# Editing a nanobody against a YugN-like family protein

The landmark of this site was a leucine on the target's last helix, where several nanobody side chains met. The target was a YugN-like family protein, possibly a single domain of it, and the binder was a 125-residue nanobody (VHH).

Target sequence: MIFENTGLVGLQSDLLYLDESAEKAGFIRWQWEYYRATYDCKIEDSAGGGDYFLRVNTRAVEGKLEKPDAVLAIEAVYLGKATFPHGLEYESSVPQTVLNTAGERILELKRLLEA

Starting nanobody: QVQLVESGGGVVQPGRSLRLSCAASGSSSRFNIMGWYRQAPGKQRELVASIASDDGGANYADSVKGRFTISRDNSKNTMYLQMNSLKPEDTAVYYCYAIYLDPRNRPTVYLYNYWGQGTQVTVSS

Folding the sequences together gives this model.
Amino acid sequence: MIFENTGLVGLQSDLLYLDESAEKAGFIRWQWEYYRATYDCKIEDSAGGGDYFLRVNTRAVEGKLEKPDAVLAIEAVYLGKATFPHGLEYESSVPQTVLNTAGERILELKRLLEA
Amino acid sequence: QVQLVESGGGVVQPGRSLRLSCAASGSSSRFNIMGWYRQAPGKQRELVASIASDDGGANYADSVKGRFTISRDNSKNTMYLQMNSLKPEDTAVYYCYAIYLDPRNRPTVYLYNYWGQGTQVTVSS
């Protein structure tokens, strides 16, 4: 599931502020390299027993991710169902509670980054 | 056009209560989430409370847990915030917000968010 019109895509932040803002909104920097990072928010479906990840993709537009002053831009926001052992799949329907939580996390992250 | 209109703000003494209302008009669309943010002078807007349309699940900021209660009347498309045991630090403009998640182009979902104009709550002796 791909989120559009979030207001997140194109927002820029230095790595330190992005990490702090993401953590406050429930995200953890999951995978990263010199020029890219993904931020994941785990969302548990208590009714259905599945786990979902709201993922924010970022790319360095200034510097490298080794340094806290690297500048990252958000490129995409999407949601996938966790698969054993460590994958995501996008074919399953998303429960309404998971979708609602994702929308809330997106709004909170946007608020923090626009501050 | 969706419009959110807050009411119920005012000036009250510490320890008193207020009840805020947020009426949605201009659309028959269901909102996925409704809630309240507040902004004190010189501070960022912060989440106060939210409620989901599907199960009525509510979330609260730690600073208001046990004092504030959010509720929703879907028949009137209206949301309420009951604010008990008000403190001076609750002084802020309170904004109603709503989120609509539109699945128009699968696997894509469009996120729309709406804001009210705000209602002032002042807690002072």

Numbering runs sequentially along each chain, with no antibody scheme applied. That leucine, the target's Leu107, lay against the binder's Tyr97, Ile99, Asn113 and Trp115. CDR1 and CDR2 met the same helix around Asn100 and Glu104, while CDR3 paired backbone to backbone with the target's N-terminal strand.

Nothing was measured in a lab: structures and outcomes alike were computed. Each variant was made from, and compared with, the best design so far, which I call the reference.

## The helix face and the neighbouring strand

What p.Ile33Leu did, basically, was reduce predicted binding. This CDR1 residue packed against the target's Asn100 and Glu104 both before and after, so the contacts did not explain the loss. Isoleucine's branch near the backbone may have fitted better.

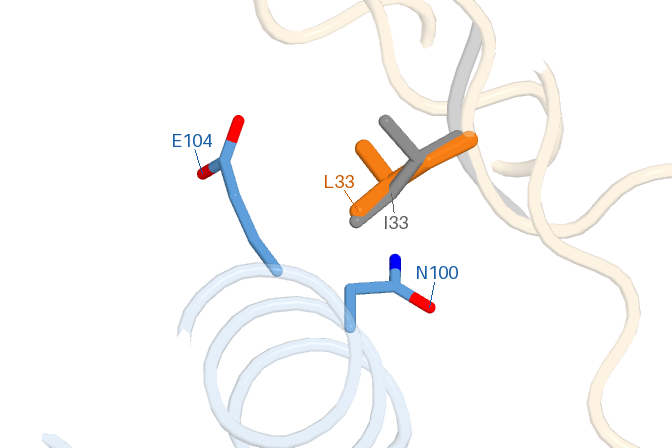
The edit p.Ile33Leu beside the target's Asn100 and Glu104, with the old side chain in gray, the new one in orange and target residues in blue. Each close-up shows one of several predicted models, with close polar atoms joined by dashes; some don't hold up in repeat predictions, and the text doesn't count them.

Together, p.Ser50Asp and p.Asn113Ser yielded a binder predicted to grip less firmly than the reference. In CDR2, Ser50 had hydrogen-bonded to the target's Glu104, whereas aspartate put a like charge beside it. In CDR3, Ser113 lost asparagine's contact with the target's Leu107. Either edit could have been responsible.

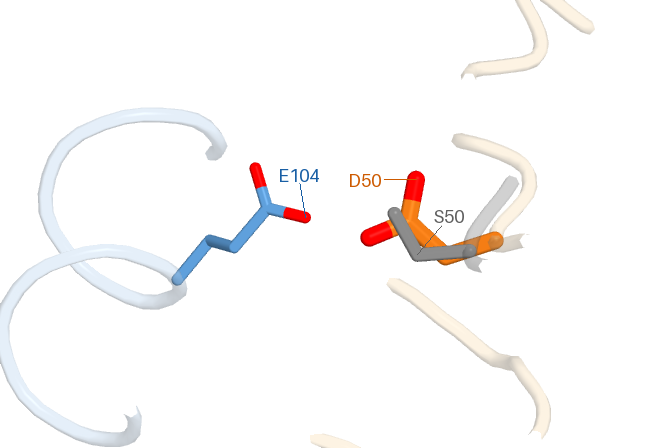
The edit p.Ser50Asp next to the target's Glu104.

Given p.Tyr110Glu, the variant was expected to fall short of the reference in binding. The CDR3 tyrosine had rested against the target's Glu4. Glutamate replaced that ring with a negative charge close to another, so repulsion was a likely cause.

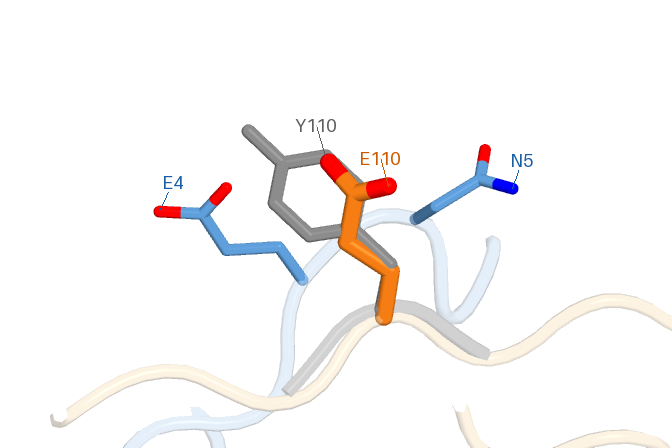
The edit p.Tyr110Glu with the target's Glu4 and Asn5.

The p.Thr108Val variant was predicted to bind about as well. Both residues packed against the target's Glu4 from CDR3. Valine has nearly threonine's shape, which suggested the hydroxyl was dispensable.

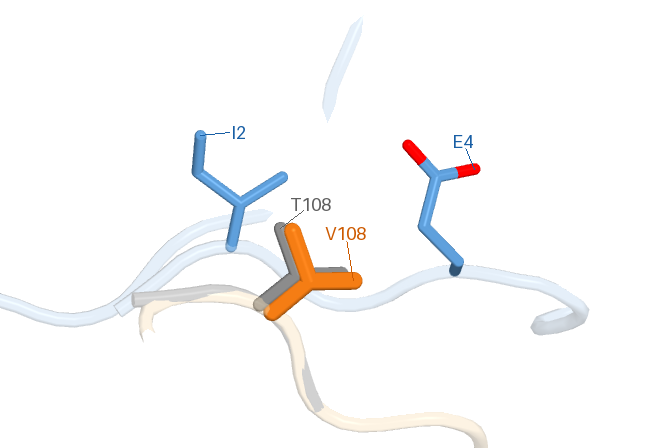
The edit p.Thr108Val with the target's Ile2 and Glu4.

The effect of p.Asp54Leu was to reduce predicted binding. Asp54, in CDR2, had touched the target's Gln96 and hydrogen-bonded to its Asn100. Leucine kept the first contact but could not form the bond, and probably suited this polar patch poorly.

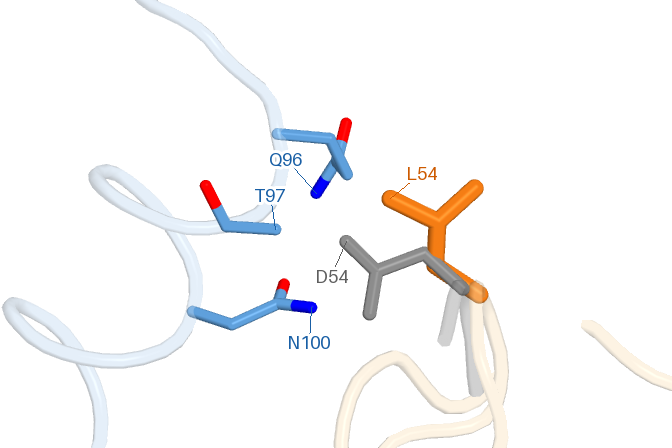
The edit p.Asp54Leu near the target's Gln96, Thr97 and Asn100.

On its own, p.Asn113Gly yielded a binder with a weaker modelled grip. Glycine hardly reached the target's Leu107. Elsewhere, the binder's Asn32 and Asp54 lost their hydrogen bonds to the target's Asn100, while its Ile99 and Arg45 gained some packing. Removing the side chain may have let the whole interface shift.

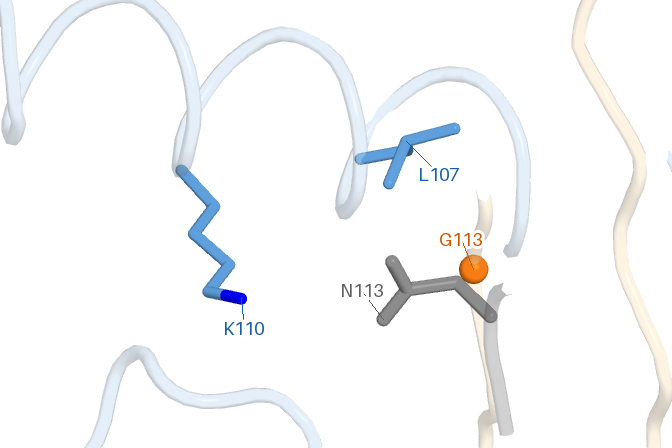
The edit p.Asn113Gly with the target's Leu107 and Lys110.

Given p.Ile33Val and p.Asp54Thr, the variant was expected to roughly equal the reference. Val33 still packed against the target's Asn100 and Glu104, and the binder's Ile99 picked up contact with Glu104. Unlike leucine, Thr54 kept the hydrogen bond to Asn100 along with the Gln96 contact. That fitted a preference for branching near the backbone at 33 and polarity at 54, though the pairing could have hidden offsetting effects.

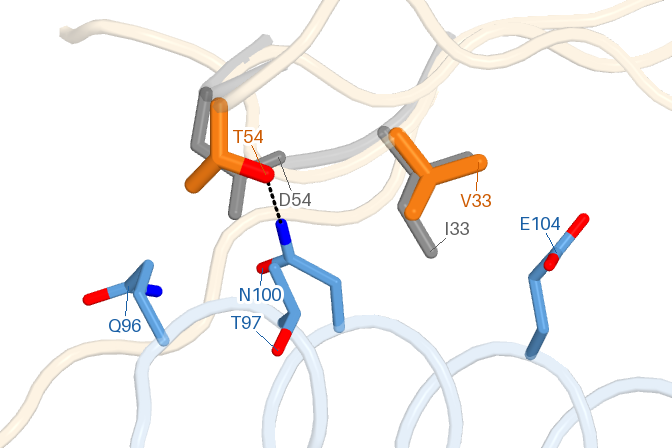
The edits p.Asp54Thr and p.Ile33Val with the target's Gln96, Thr97, Asn100 and Glu104.

The variant with p.Thr108Pro and p.Tyr110Arg was predicted to bind far worse. Both original residues had packed against the target's Glu4, but the new complex could not be placed reliably. Proline restricts the backbone and might have disrupted the strand pairing, although neither edit was tested alone. The starting design remained the reference.

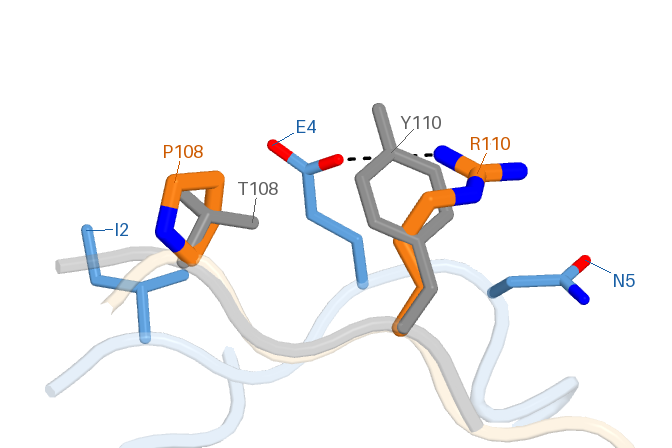
The edits p.Tyr110Arg and p.Thr108Pro with the target's Ile2, Glu4 and Asn5.

## CDR3 from base to tip

What p.Arg106Leu did was boost predicted binding. The arginine had made no consistent target contact, and leucine only grazed the target's Met1. A nonpolar neighbour may have suited that methionine, but so light a touch explained little. This variant became the reference.

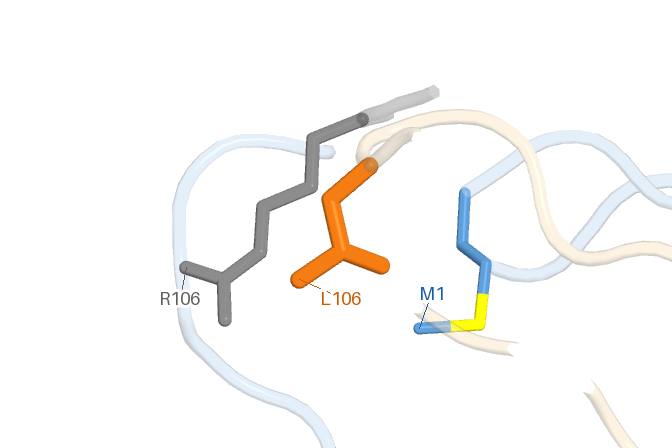
The edit p.Arg106Leu beside the target's Met1.

Next, p.Ile99Val yielded a binder expected to hold the target less firmly. Ile99 had packed against the target's Glu104 and Leu107, while valine, one carbon smaller, only brushed Leu107. The extra reach apparently mattered.

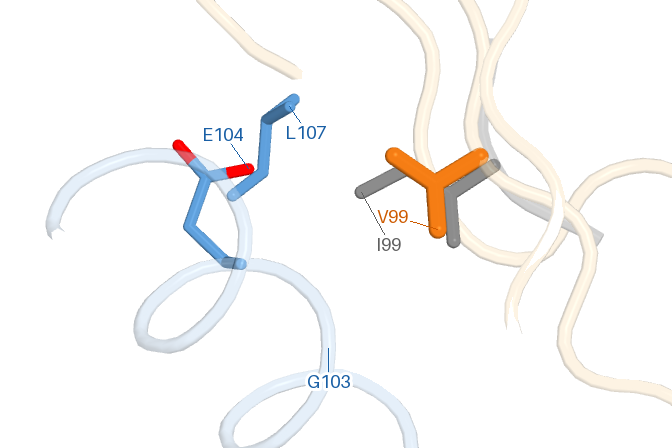
The edit p.Ile99Val with the target's Gly103, Glu104 and Leu107.

Given p.Val109Glu, predicted binding fell far short of the reference. Val109 had packed against the target's Met1 and Phe3 while its backbone hydrogen-bonded to Ile2 and Glu4. No trustworthy arrangement emerged for the variant. The likely problem was forcing a charge into a greasy spot in the middle of the strand pairing.

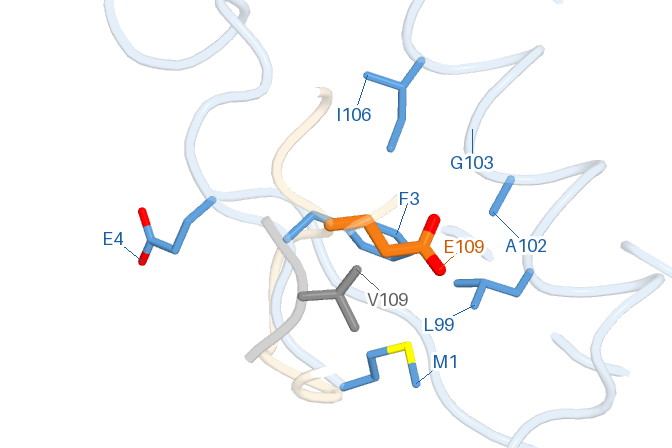
The p.Val109Glu variant laid onto the earlier design's pose, with target residues including Met1, Phe3, Glu4 and Ile106.

The p.Thr108Trp variant was also predicted to bind far worse. Threonine had sat against the target's Glu4, and with tryptophan the binding geometry was too uncertain to read contacts from. Since valine had been tolerated, bulk or the loss of a strand-favoring branched residue seemed a plausible cause.

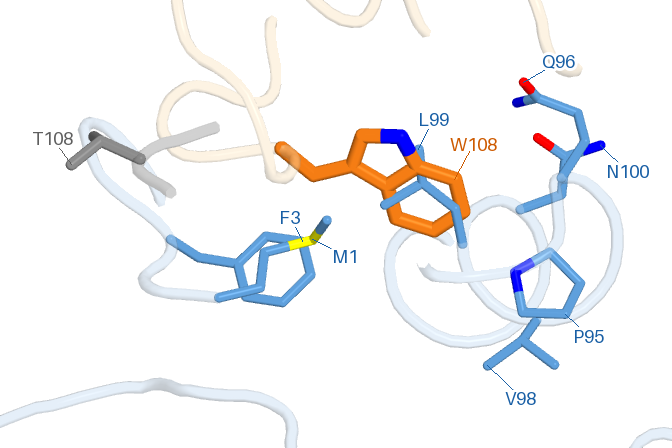
The p.Thr108Trp variant laid onto the earlier design's pose, with target residues including Met1, Phe3, Gln96 and Leu99.

## The two ends of the helix patch

Basically, p.Asn32Ser reduced predicted binding. Asn32, in CDR1, had hydrogen-bonded to the target's Asn100. The shorter serine lost that bond and made only glancing contact with Gln96 and Asn100, so it may have filled the position too sparsely.

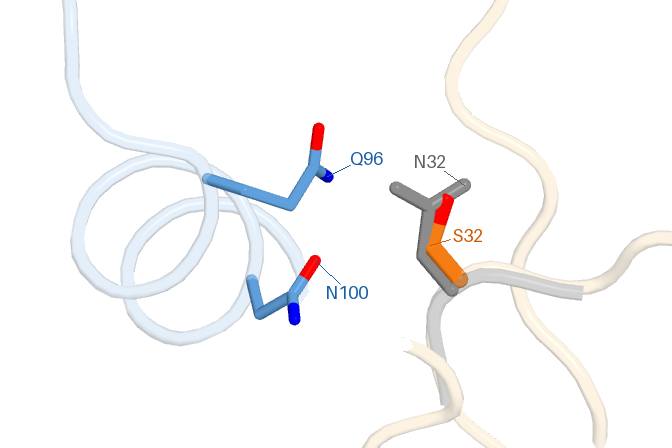
The edit p.Asn32Ser with the target's Gln96 and Asn100.

The edit p.Leu111Phe yielded a binder predicted to grip far more firmly. Leucine had packed against the target's Ile106, with backbone hydrogen bonds to Glu4 and Asn5. Phenylalanine kept all of that and extended the packing to the target's Asn5, Thr6, Gly103 and Leu107. The binder's Asn113 also gained a hydrogen bond to the target's Lys110.

The ring probably filled the space between strand and helix more completely, helped by Gly103 having no side chain. This became the reference, with p.Arg106Leu retained.

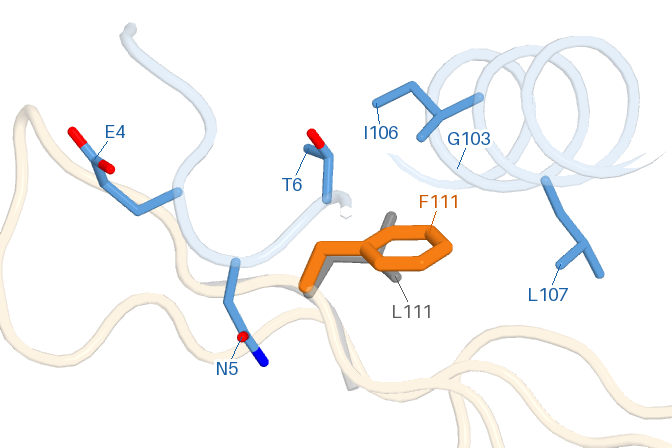
The edit p.Leu111Phe among the target's Glu4, Asn5, Thr6, Gly103, Ile106 and Leu107.

Given p.Pro103Arg, the variant was expected to match the reference. The CDR3 proline had no steady target contact. Arginine hydrogen-bonded to the target's Gln96 and the backbone of Val94, and packed against Leu99. Those additions brought no clear gain, perhaps because ordering a flexible side chain has its own cost, and the edit was not kept.

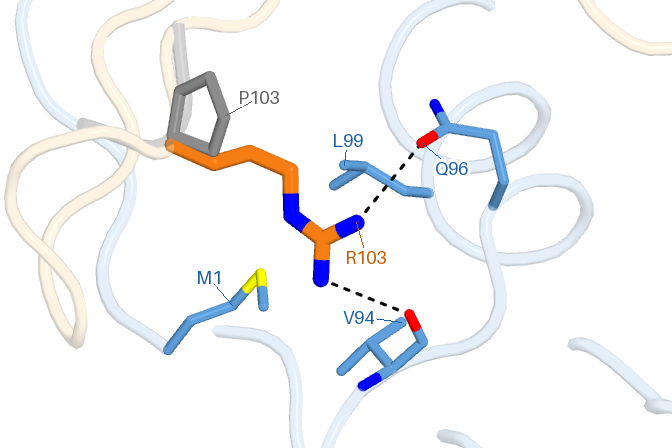
The edit p.Pro103Arg with the target's Met1, Val94, Gln96 and Leu99.

The p.Asn32Thr variant was predicted to bind about as well, and the reference stayed unchanged. Like serine, threonine gave up the hydrogen bond and only skimmed the target's Gln96 and Asn100. That bond therefore could not by itself explain serine's result. Threonine's extra methyl may have compensated, but the contacts did not show how.

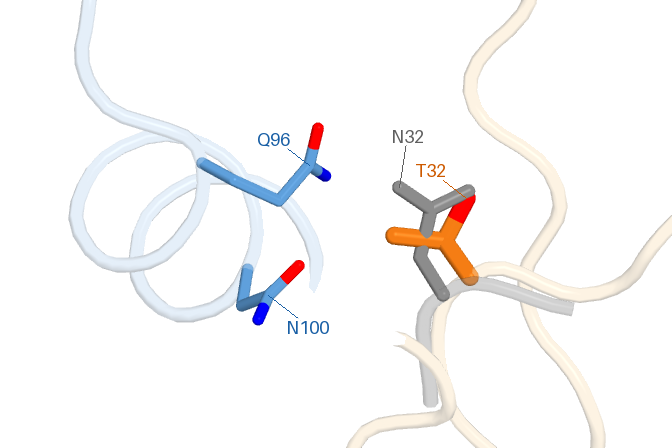
The edit p.Asn32Thr with the target's Gln96 and Asn100.

What p.Tyr110Lys and p.Asn113Glu did together was boost predicted binding. Glu113 kept the packing against the target's Leu107, and replaced asparagine's hydrogen bond to the target's Lys110 with a salt bridge and added packing. The binder's own new Lys110 had only faint contact with the target's Glu4, less than tyrosine had, though the charges were complementary. The framework's Tyr37 also gained contact with the target's Leu107. The salt bridge was an attractive explanation, but neither edit was isolated, and both were carried forward.

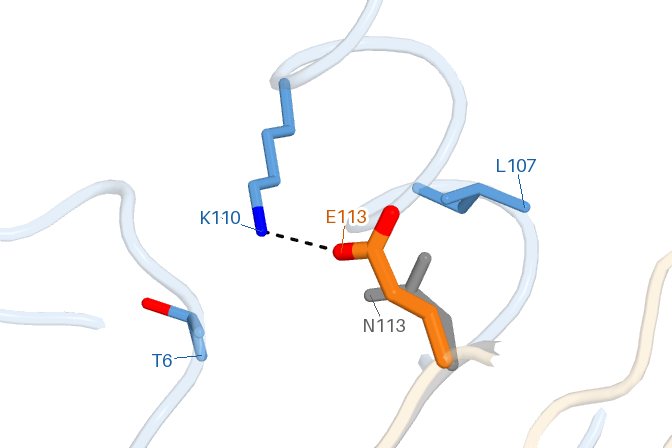
The edit p.Asn113Glu with the target's Thr6, Leu107 and Lys110.

## The whole interface

The best design overall carried p.Arg106Leu, p.Tyr110Lys, p.Leu111Phe and p.Asn113Glu, all in CDR3. It was predicted to bind far better than the starting nanobody, with a confidently modelled interface.

Final nanobody: QVQLVESGGGVVQPGRSLRLSCAASGSSSRFNIMGWYRQAPGKQRELVASIASDDGGANYADSVKGRFTISRDNSKNTMYLQMNSLKPEDTAVYYCYAIYLDPRNLPTVKFYEYWGQGTQVTVSS

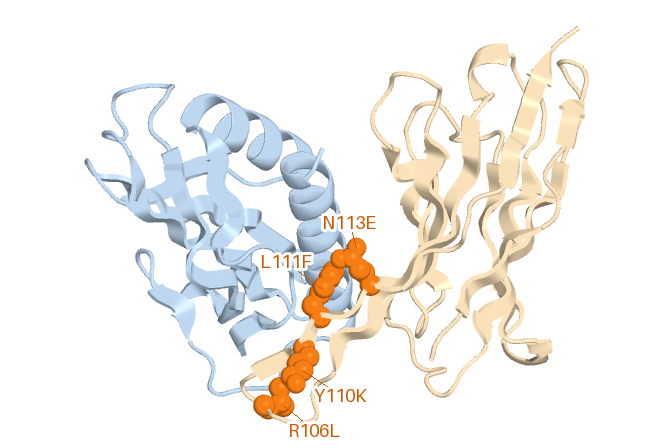
The final complex, with the target in pale blue, the binder in pale orange and the side chains that differ from the start as orange spheres.

For this target, the predictions favored a CDR3 paired with the N-terminal strand at Ile2 and Glu4. That stretch of the binder did best with a small branched residue at 108, valine at 109 against the target's Met1 and Phe3, and phenylalanine at 111 between strand and helix. Leucine was preferred to arginine at binder position 106.

On the helix, they favored keeping the target's Leu107 well covered, including by isoleucine at binder position 99. Glutamate at 113, facing the target's Lys110, did well when paired with lysine at binder position 110. Near the target's Asn100 and Glu104, the binder kept a hydrogen-bond donor at 50 and accepted asparagine or threonine at 32. Isoleucine at 33 with aspartate at 54 did about as well as valine with threonine.

The predictions argued against acidic side chains beside the target's Glu4 and possibly Glu104. In the binder, they also disfavored leucine at 33 or 54, serine at 32, and smaller residues at 99 or 113. The largest predicted losses came from disturbing the paired strand, with a charge at 109, tryptophan at 108, or proline at 108 combined with arginine at 110.